The target is CRISPR type III A-associated protein Csm2.

Target sequence: MAFQHASLANGRWRTLSLAEQLGNIGSEVHRARLAQHTNEQRFLAARDRALELFELTLADPRWKGRLREIARVLEVFCDAVTGGKEYDSSLESLEKYFDHFALAARK

Starting nanobody, numbered sequentially along the chain: QVQLVETGGGLVQPGGSLRLSCTASGFSINVLSSNWVRQAPGKGLEWLSGINSVGGSIYYADSVKGRFTISRDNAKNTLYLQMNSLQPDDTAVYFCAKGALVIIDDEPILLFIPYWGQGTQVTVSS

Predicted complex (target, then binder):
């Protein structure tokens, strides 16, 4: 089983703050960056985990007023994982964005 | 290795019904959103319906709402599209597609699909 956390994480996911959710997404972005040019299997797995977490966050009704902001971040991520051709995006620069939320979530 | 295989296409008369199946291997059907997309002859891709990866929220394009029903069977790792009241302009190649789907105000605003099936032909003709 390549993924197992979808159903288990969904219930727990909606108990997390937005900062905590974005921090978890940032962890997968970090894993994707580390593997991007060194291990295709790990890169694709981290990409897919990040996509799933983005989708869970975007489906969370608590963030209704911020969905366009979060969707924009996902769009940048999708560009970065396909070579950055649209926005010259990199996973490194995107990772800095998520670091702020990971720090905030620890409070 | 992820694979998506569609079956169930074919020739059907106007007003008829077909059920498409998409069996996933290499990951669970619950991973990422599951979608049906079609391409009619000489046209671009048209998103038809999707189920979110978790929670199972279901969405339909206006062009198929009320006629098409998406569902999944987690035990069989399979996505379905029940198509009723088929008309000639439903003729297309139908693809199973897995990735990220964002819908705001009932409109798809982002569709990123890293995984596609090969497609199955549906032809609606007298």
């Amino acid at each position: 089983m390549a993924f197992q956390h979808a159903s288990l994480a969904n219930g727990r996911w909606r108990t997390l703050s937005l900062a905590e959710q974005l921090g978890n997404i940032g962890s997968e972005v970090h894993r994707a960056r580390l593997a991007q040019h060194t291990n295709e299997q790990r890169f694709l797995a981290a990409r897919d985990r990040a996509l799933e977490l983005f989708e869970l966050t975007l489906a969370d009704p608590r963030w209704k007023g911020r969905l366009r902001e979060i969707a924009r971040v996902l769009e940048v991520f999708c560009d970065a994982v396909t070579g950055g051709k649209e926005y010259d995006s990199s996973l490194e620069s995107l990772e800095k964005y998520f670091d702020h939320f990971a720090l905030a979530a620890r409070k | 290795q992820v694979q998506l295989v569609e079956t169930g296409g074919g020739l059907v008369q106007p007003g008829g019904s077909l059920r498409l199946s998409c069996t996933a291997s290499g990951f669970s059907i619950n991973v990422l959103s599951s979608n049906w997309v079609r391409q009619a002859p000489g046209k671009g891709l048209e998103w038809l319906s999707g189920i979110n990866s978790v929670g199972g929220s279901i969405y339909y394009a206006d062009s198929v709402k009320g006629r098409f029903t998406i569902s999944r069977d987690n035990a069989k790792n399979t996505l379905y599209l029940q198509m009723n009241s088929l008309q000639p302009d439903d003729t297309a190649v139908y693809f199973c597609a897995k990735g990220a789907l964002v819908i705001i105000d009932d409109e798809p605003i982002l569709l990123f699909i890293p995984y596609w099936g090969q497609g199955t032909q549906v032809t609606v003709s007298s």

Every structure and outcome here is computed rather than measured, with each effect judged from a prediction of the interface.

Can you tell me whether the replacements G55D and L110N improve this nanobody's affinity for the target?

Result: No, predicted affinity is about steady, and the starting design remains the current lead. In CDR2, G55 only grazes target N10, and the aspartate finds no lasting partner. In CDR3, L110 rests against target L74 and E75, while the more polar asparagine keeps only L74. Binder F112 also picks up target R47, so small losses and gains may cancel.

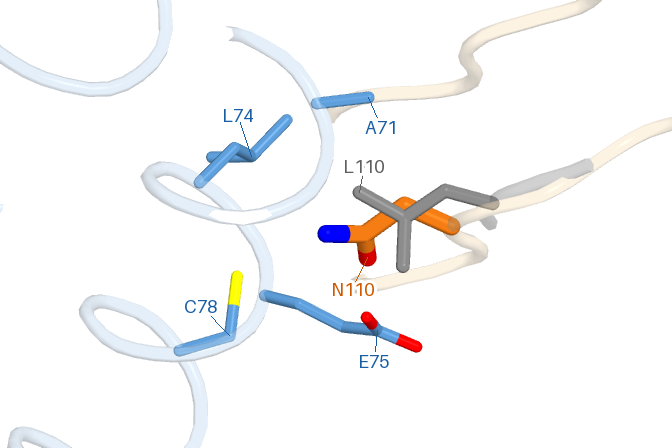
L110N beside target A71, L74, E75 and C78, with the old side chain in gray, the new one in orange and the target's residues in blue. Here and below, any dashes link polar atoms that lie close in one sampled model; only those that persist from model to model count as bonds in the text.

What is your verdict on F27W with V54L: a help, a hindrance, or neither for binding?

Result: A hindrance, by prediction, and the pair is dropped. In CDR1, F27 has no regular contact with the target, whereas V54 in CDR2 nestles against target N10 and L56. The variant cannot be placed reliably, so its contacts are unknown. Leucine may reach too far for a spot that suits valine, but the larger ring at 27 could also be responsible.

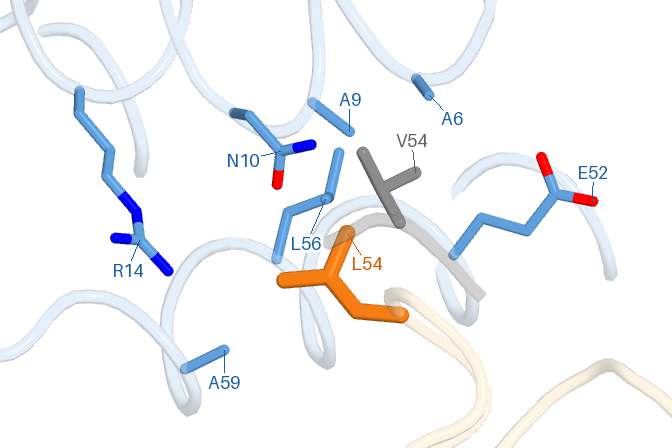
V54L among target residues including N10, E52, L56 and A59.

L101D with I109L: keep or toss, binding-wise?

Result: Toss; predicted binding worsens greatly. The backbone of L101 in CDR3 hydrogen-bonds to target E55, while binder I109 just brushes target A71. No dependable binding position emerges for the variant. A backbone bond can survive many side-chain replacements, but aspartate brings a negative charge near a glutamate. Repulsion is a plausible cause, although this round does not separate the two replacements.

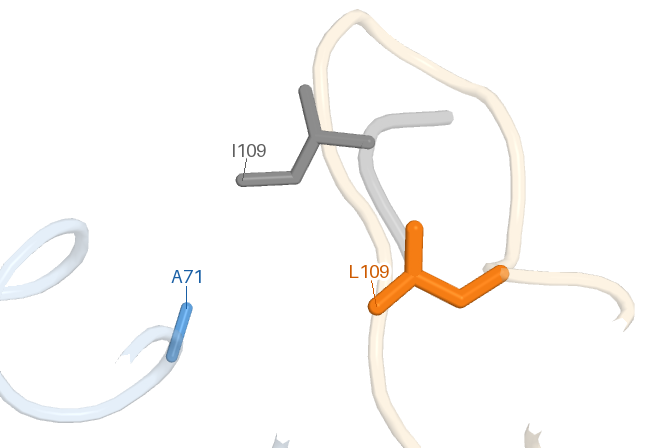
I109L near target A71, with the variant laid onto the earlier design's pose.

Would you expect G26I and A100R to improve affinity?

Result: No, predicted affinity drops sharply, and the current lead stands. G26 in CDR1 does not engage the target. A100 in CDR3 lightly touches target L51, E55 and L74, and the variant has no convincing docked arrangement. Arginine might seem a natural partner for that glutamate, but it probably needs much more room than alanine occupies. Losing glycine's flexibility at 26 may also matter.

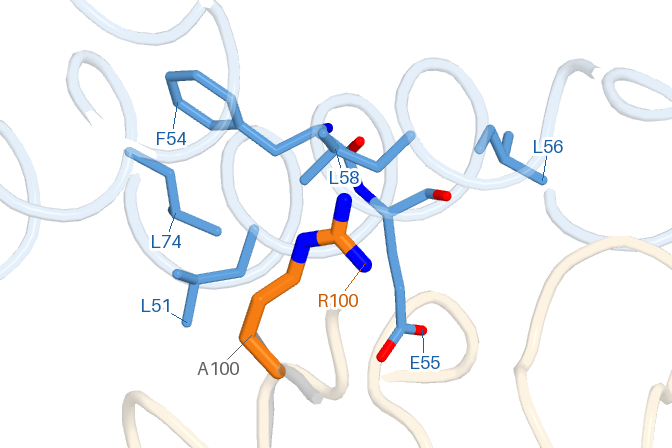
A100R overlaid on the earlier design's pose, with target residues including L51, E55, L58 and L74.

How would you judge G55D with P114A: a help, a hindrance, or neither?

Result: A help to predicted binding, and both replacements enter the current lead. Binder position 55 again gives up its faint touch on target N10. In CDR3, P114 lies against target R47, whereas alanine only skims target R47, D48 and L51. Binder F112 gains contact with that arginine, and binder Y115 loses its hydrogen bond to it. Removing proline's ring frees a backbone NH and may let the loop settle better. That makes P114A the likelier contributor, though it is not tested alone.

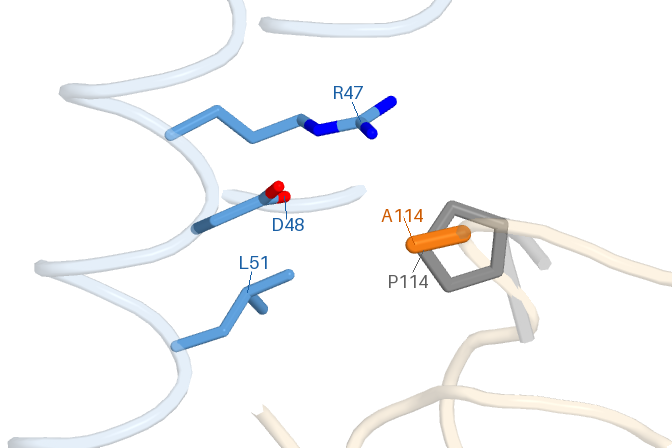
P114A next to target R47, D48 and L51.

Y115K: keep or toss, as far as binding goes?

Result: Toss; modelled binding worsens. Y115 in CDR3 both hydrogen-bonds to target D48 and leans against it. Lysine forms a salt bridge with that aspartate, but also sets its positive charge close to target R47. The nearby like charge and the lost ring packing probably outweigh the new attraction, so look at a charged residue's neighbours before pairing it.

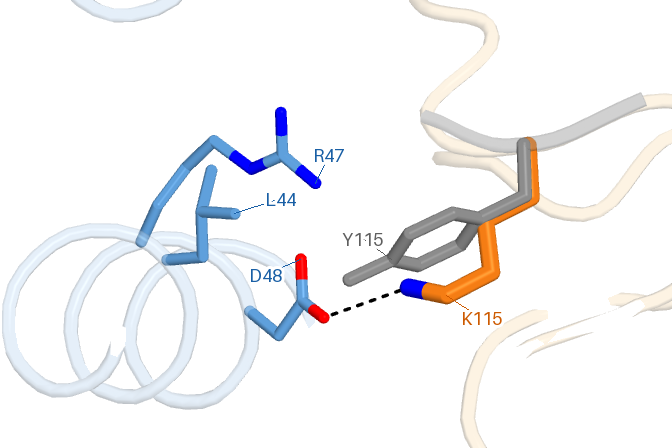
Y115K with target L44, R47 and D48.

Can you say whether S33N and V54W raise this binder's affinity?

Result: No, computed affinity falls a long way, and neither is kept. S33 in CDR1 hydrogen-bonds to target E55, and binder V54 sits against target L56. The variant's placement is too uncertain to read contacts from. Asparagine can also donate a hydrogen bond, but it is longer than serine, and tryptophan is far bulkier than valine. Either could hold the loops away from the target helix.

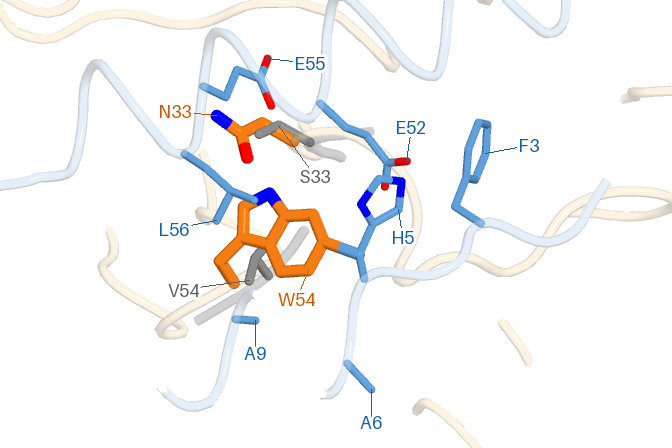
V54W and S33N with target residues including F3, E52, E55 and L56.

Your verdict, please, on S28T with L32F: help, hindrance, or neither?

Result: A large hindrance in the prediction, so the current lead is unchanged. Both positions lie in CDR1. S28 has no consistent partner, but L32 fits against target L51 and E52, and its backbone hydrogen-bonds to the latter. The variant yields no trustworthy complex. Phenylalanine preserves the hydrophobic character, yet its broad, rigid ring may not fit where leucine does. A contribution from threonine cannot be excluded.

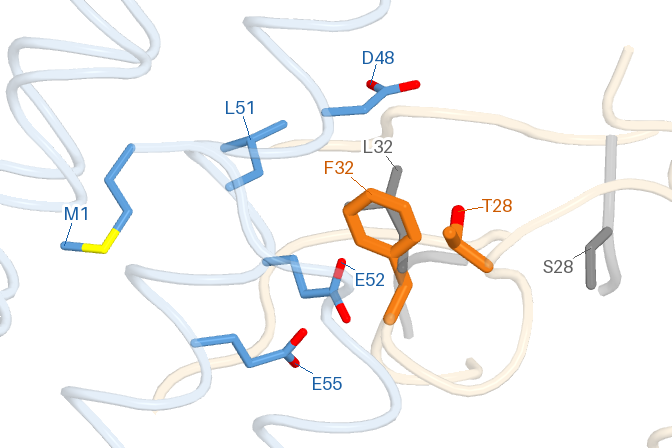
L32F and S28T with target residues including D48, L51, E52 and E55.

I104Y: would you keep it or toss it?

Result: Toss; binding is predicted to weaken. I104 in CDR3 lies against target L67 and R68. Tyrosine keeps both partners, and binder Y115 even regains its hydrogen bond to target R47, so the contacts do not explain the loss. Perhaps a branched aliphatic side chain matches this surface better than a flat ring with a polar tip.

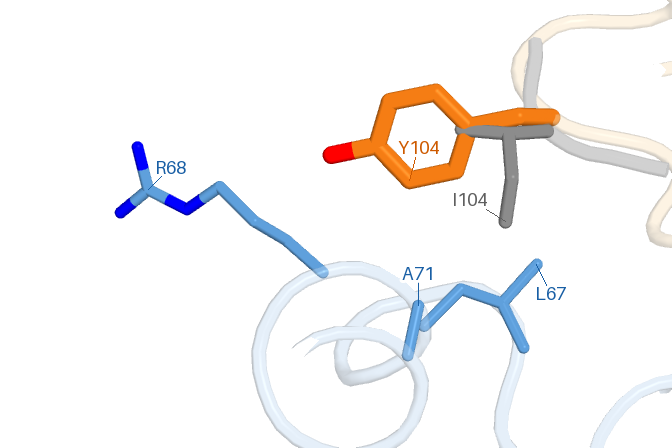
I104Y beside target L67, R68 and A71.

Could you tell me whether F27Q improves affinity for the target?

Result: Yes, predicted affinity improves, and F27Q joins the current lead. The phenylalanine in CDR1 makes no lasting target contact, whereas glutamine hydrogen-bonds to target D48. Its flexible, neutral amide can donate to the carboxylate without adding positive charge to the region around target R47. That bond is a reasonable explanation for the gain, which comes even though binder I104 loses touch with target L67.

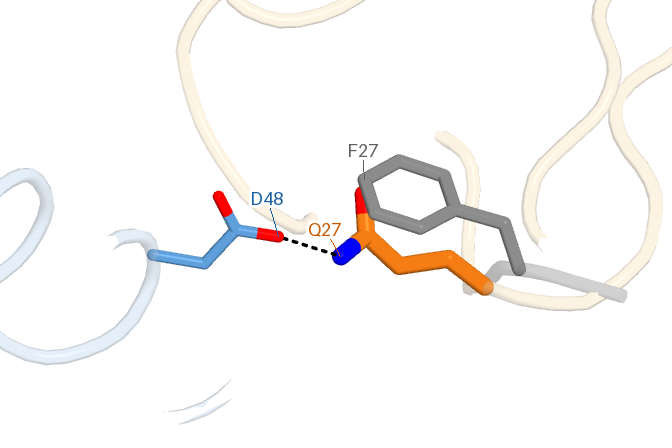
F27Q with target D48.

Is D106G with I113V a help, a hindrance, or neither?

Result: Neither, really; computed binding is about the same, and the pair is not carried forward. These CDR3 positions have no stable contact with the target before or after. Removing a charge at one and shortening the other apparently leaves the binding surface much as it is.

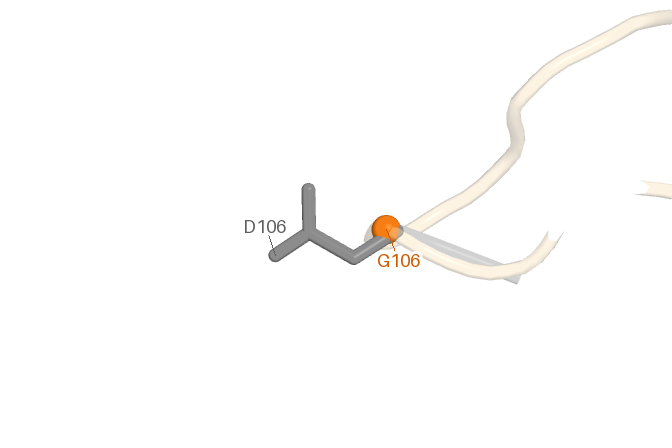
D106G, with no target residue close enough to be drawn.

A100H with Y115H: keep or toss?

Result: Toss; expected binding is far worse, and the variant cannot be positioned with confidence. Histidine puts a ring at binder position 100, where only a methyl group approaches target L51, E55 and L74. At binder position 115, it is shorter than tyrosine and may fail to reproduce the hydrogen bond and packing with target D48. Crowding at 100 would agree with the arginine round, but either replacement could do harm.

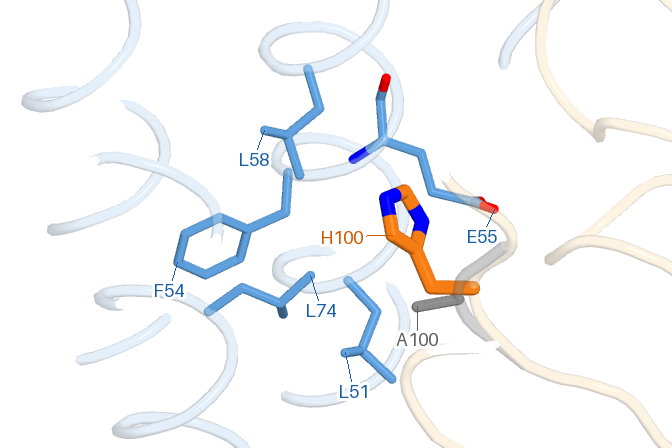
A100H laid onto the earlier design's pose, with target L51, F54, E55, L58 and L74.

Do you think Q27F and A114P improve affinity?

Result: No, predicted affinity drops steeply, so Q27 and A114 stay. This round restores two starting residues. It removes the amide that bonds to target D48 and puts a rigid proline back beside target R47, D48 and L51. A loss agrees with the earlier gains. However, the variant has no reliable placement even though it differs from the start only by G55D, and the contacts do not account for that.

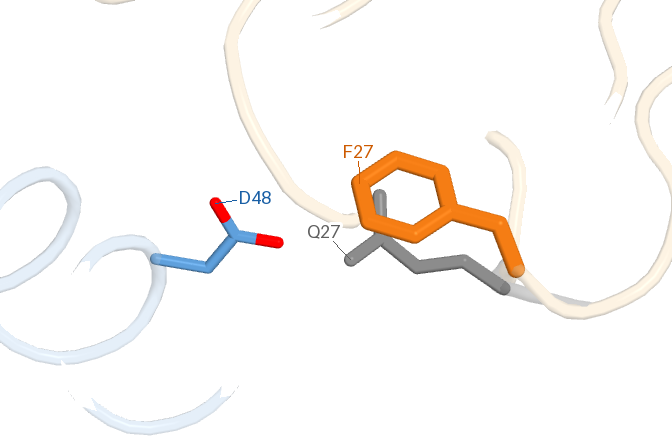
Q27F near target D48, with the variant overlaid on the earlier design's pose.

Where do you come down on S33Y with G99H: help, hindrance, or neither?

Result: A major hindrance to modelled binding, and both are discarded. Target E55 accepts a hydrogen bond from binder S33 and is lightly touched by G99 in CDR3. How the variant would sit is unresolved. Both replacements exchange a very small residue for a ring near the same glutamate, so crowding seems likely, though we cannot apportion it between them.

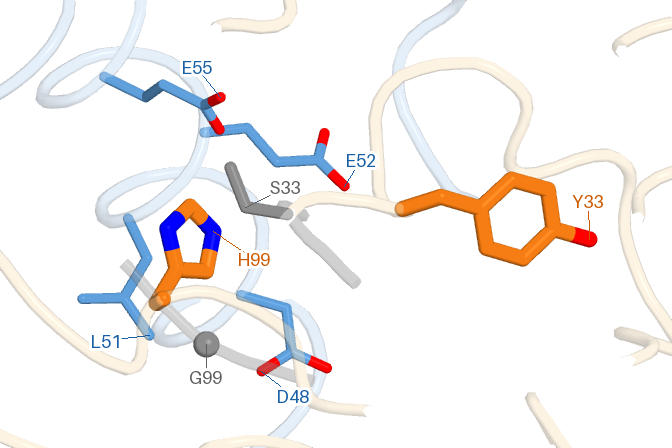
G99H and S33Y with target D48, L51, E52 and E55.

A100H with F112Y: keep or toss, binding-wise?

Result: Toss; predicted binding is much weaker, with no credible arrangement of the two proteins. In the current lead, F112 in CDR3 spreads across target R47, L51, C78, V81 and T82. Tyrosine adds a hydroxyl that could be costly to bury on this largely nonpolar patch. Yet binder A100, near target L51, E55 and L74, is enlarged again, and every round that enlarges it fares badly. We therefore cannot tell whether tyrosine alone would be tolerated.

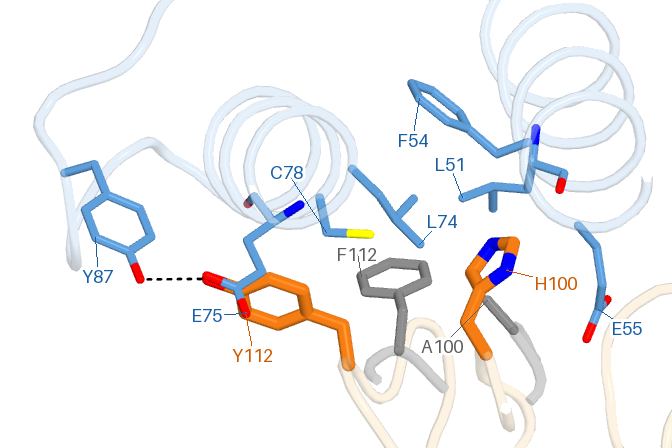
F112Y and A100H with target residues including L51, E55, L74 and C78.

Can you tell me whether L111W strengthens affinity?

Result: No, computed affinity drops, and leucine stays. L111 in CDR3 rests on target L74 and E75, and tryptophan extends that footprint to target A71. Elsewhere, binder L32 gains target D48 while binder F112 loses target V81. The large ring may shift its neighbour into a poorer fit, a reminder that touching more of the target need not help.

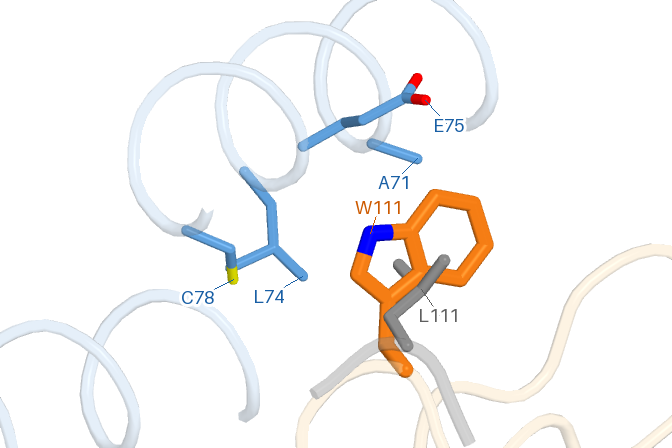
L111W beside target A71, L74, E75 and C78.

What is your verdict on L110N with I113V: a help, a hindrance, or neither?

Result: A help, as predicted binding improves, and both enter the current lead. Neither CDR3 position holds a steady target contact before or after, but the loop's other contacts shift. Binder A100 settles against target E55, binder I104 regains target L67, and binder F112 trades target R47 for L74. Binder L111 lets go of target L74 and E75. The benefit seems indirect, perhaps through loop shape. Each replacement also appears in an earlier pairing with little effect, so context may matter, and neither earns the credit alone.

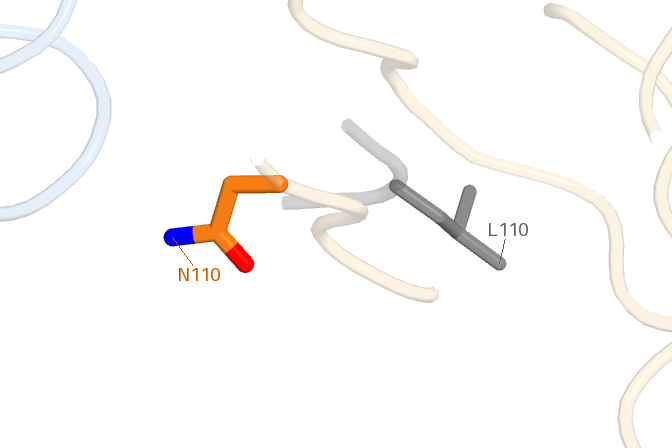
L110N, with no target residue near enough to be drawn.

The best design overall carries F27Q, G55D, L110N, I113V and P114A. It is predicted to bind far better than the start, and its interface is modelled with confidence.

Final sequence: QVQLVETGGGLVQPGGSLRLSCTASGQSINVLSSNWVRQAPGKGLEWLSGINSVDGSIYYADSVKGRFTISRDNAKNTLYLQMNSLQPDDTAVYFCAKGALVIIDDEPINLFVAYWGQGTQVTVSS

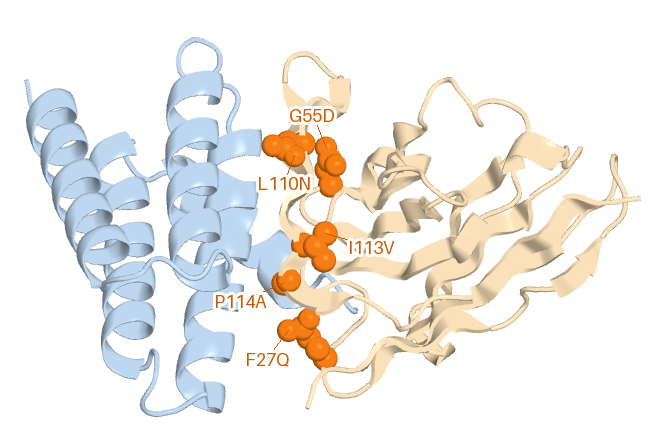
The whole final complex, with the target in pale blue, the binder in pale orange and the side chains that differ from the start as orange spheres.

So what does this target want from a binder? The predictions favor neutral hydrogen-bond donors facing its acidic helix. Target E55 is held by the small hydroxyl side chains of binder S33 and S53 and by the backbone of binder L101. Target D48 pairs with the amide of binder Q27 and with binder Y115. That tyrosine also bonds to target R47, as does the backbone of binder A114, where alanine appears preferable to proline.

Around these bonds, the predictions favor hydrophobic side chains of matching size. Binder L32 covers target L51 and E52, binder V54 meets target E55, L56 and A59, and the small binder A100 tucks against target L51 and E55. Further along CDR3, V102 meets target L58, I104 meets target L67 and R68, and the ring of F112 lies on target L74, E75 and C78.

What should you avoid? Single replacements argue against lysine at binder position 115, tyrosine at 104 and tryptophan at 111. With less certainty, paired replacements argue against enlarging binder positions 32, 33, 54, 99 or 100, and against a negative charge at 101. Above all, the predictions favor keeping the binder compact around target E55 while offering uncharged polar partners to target D48.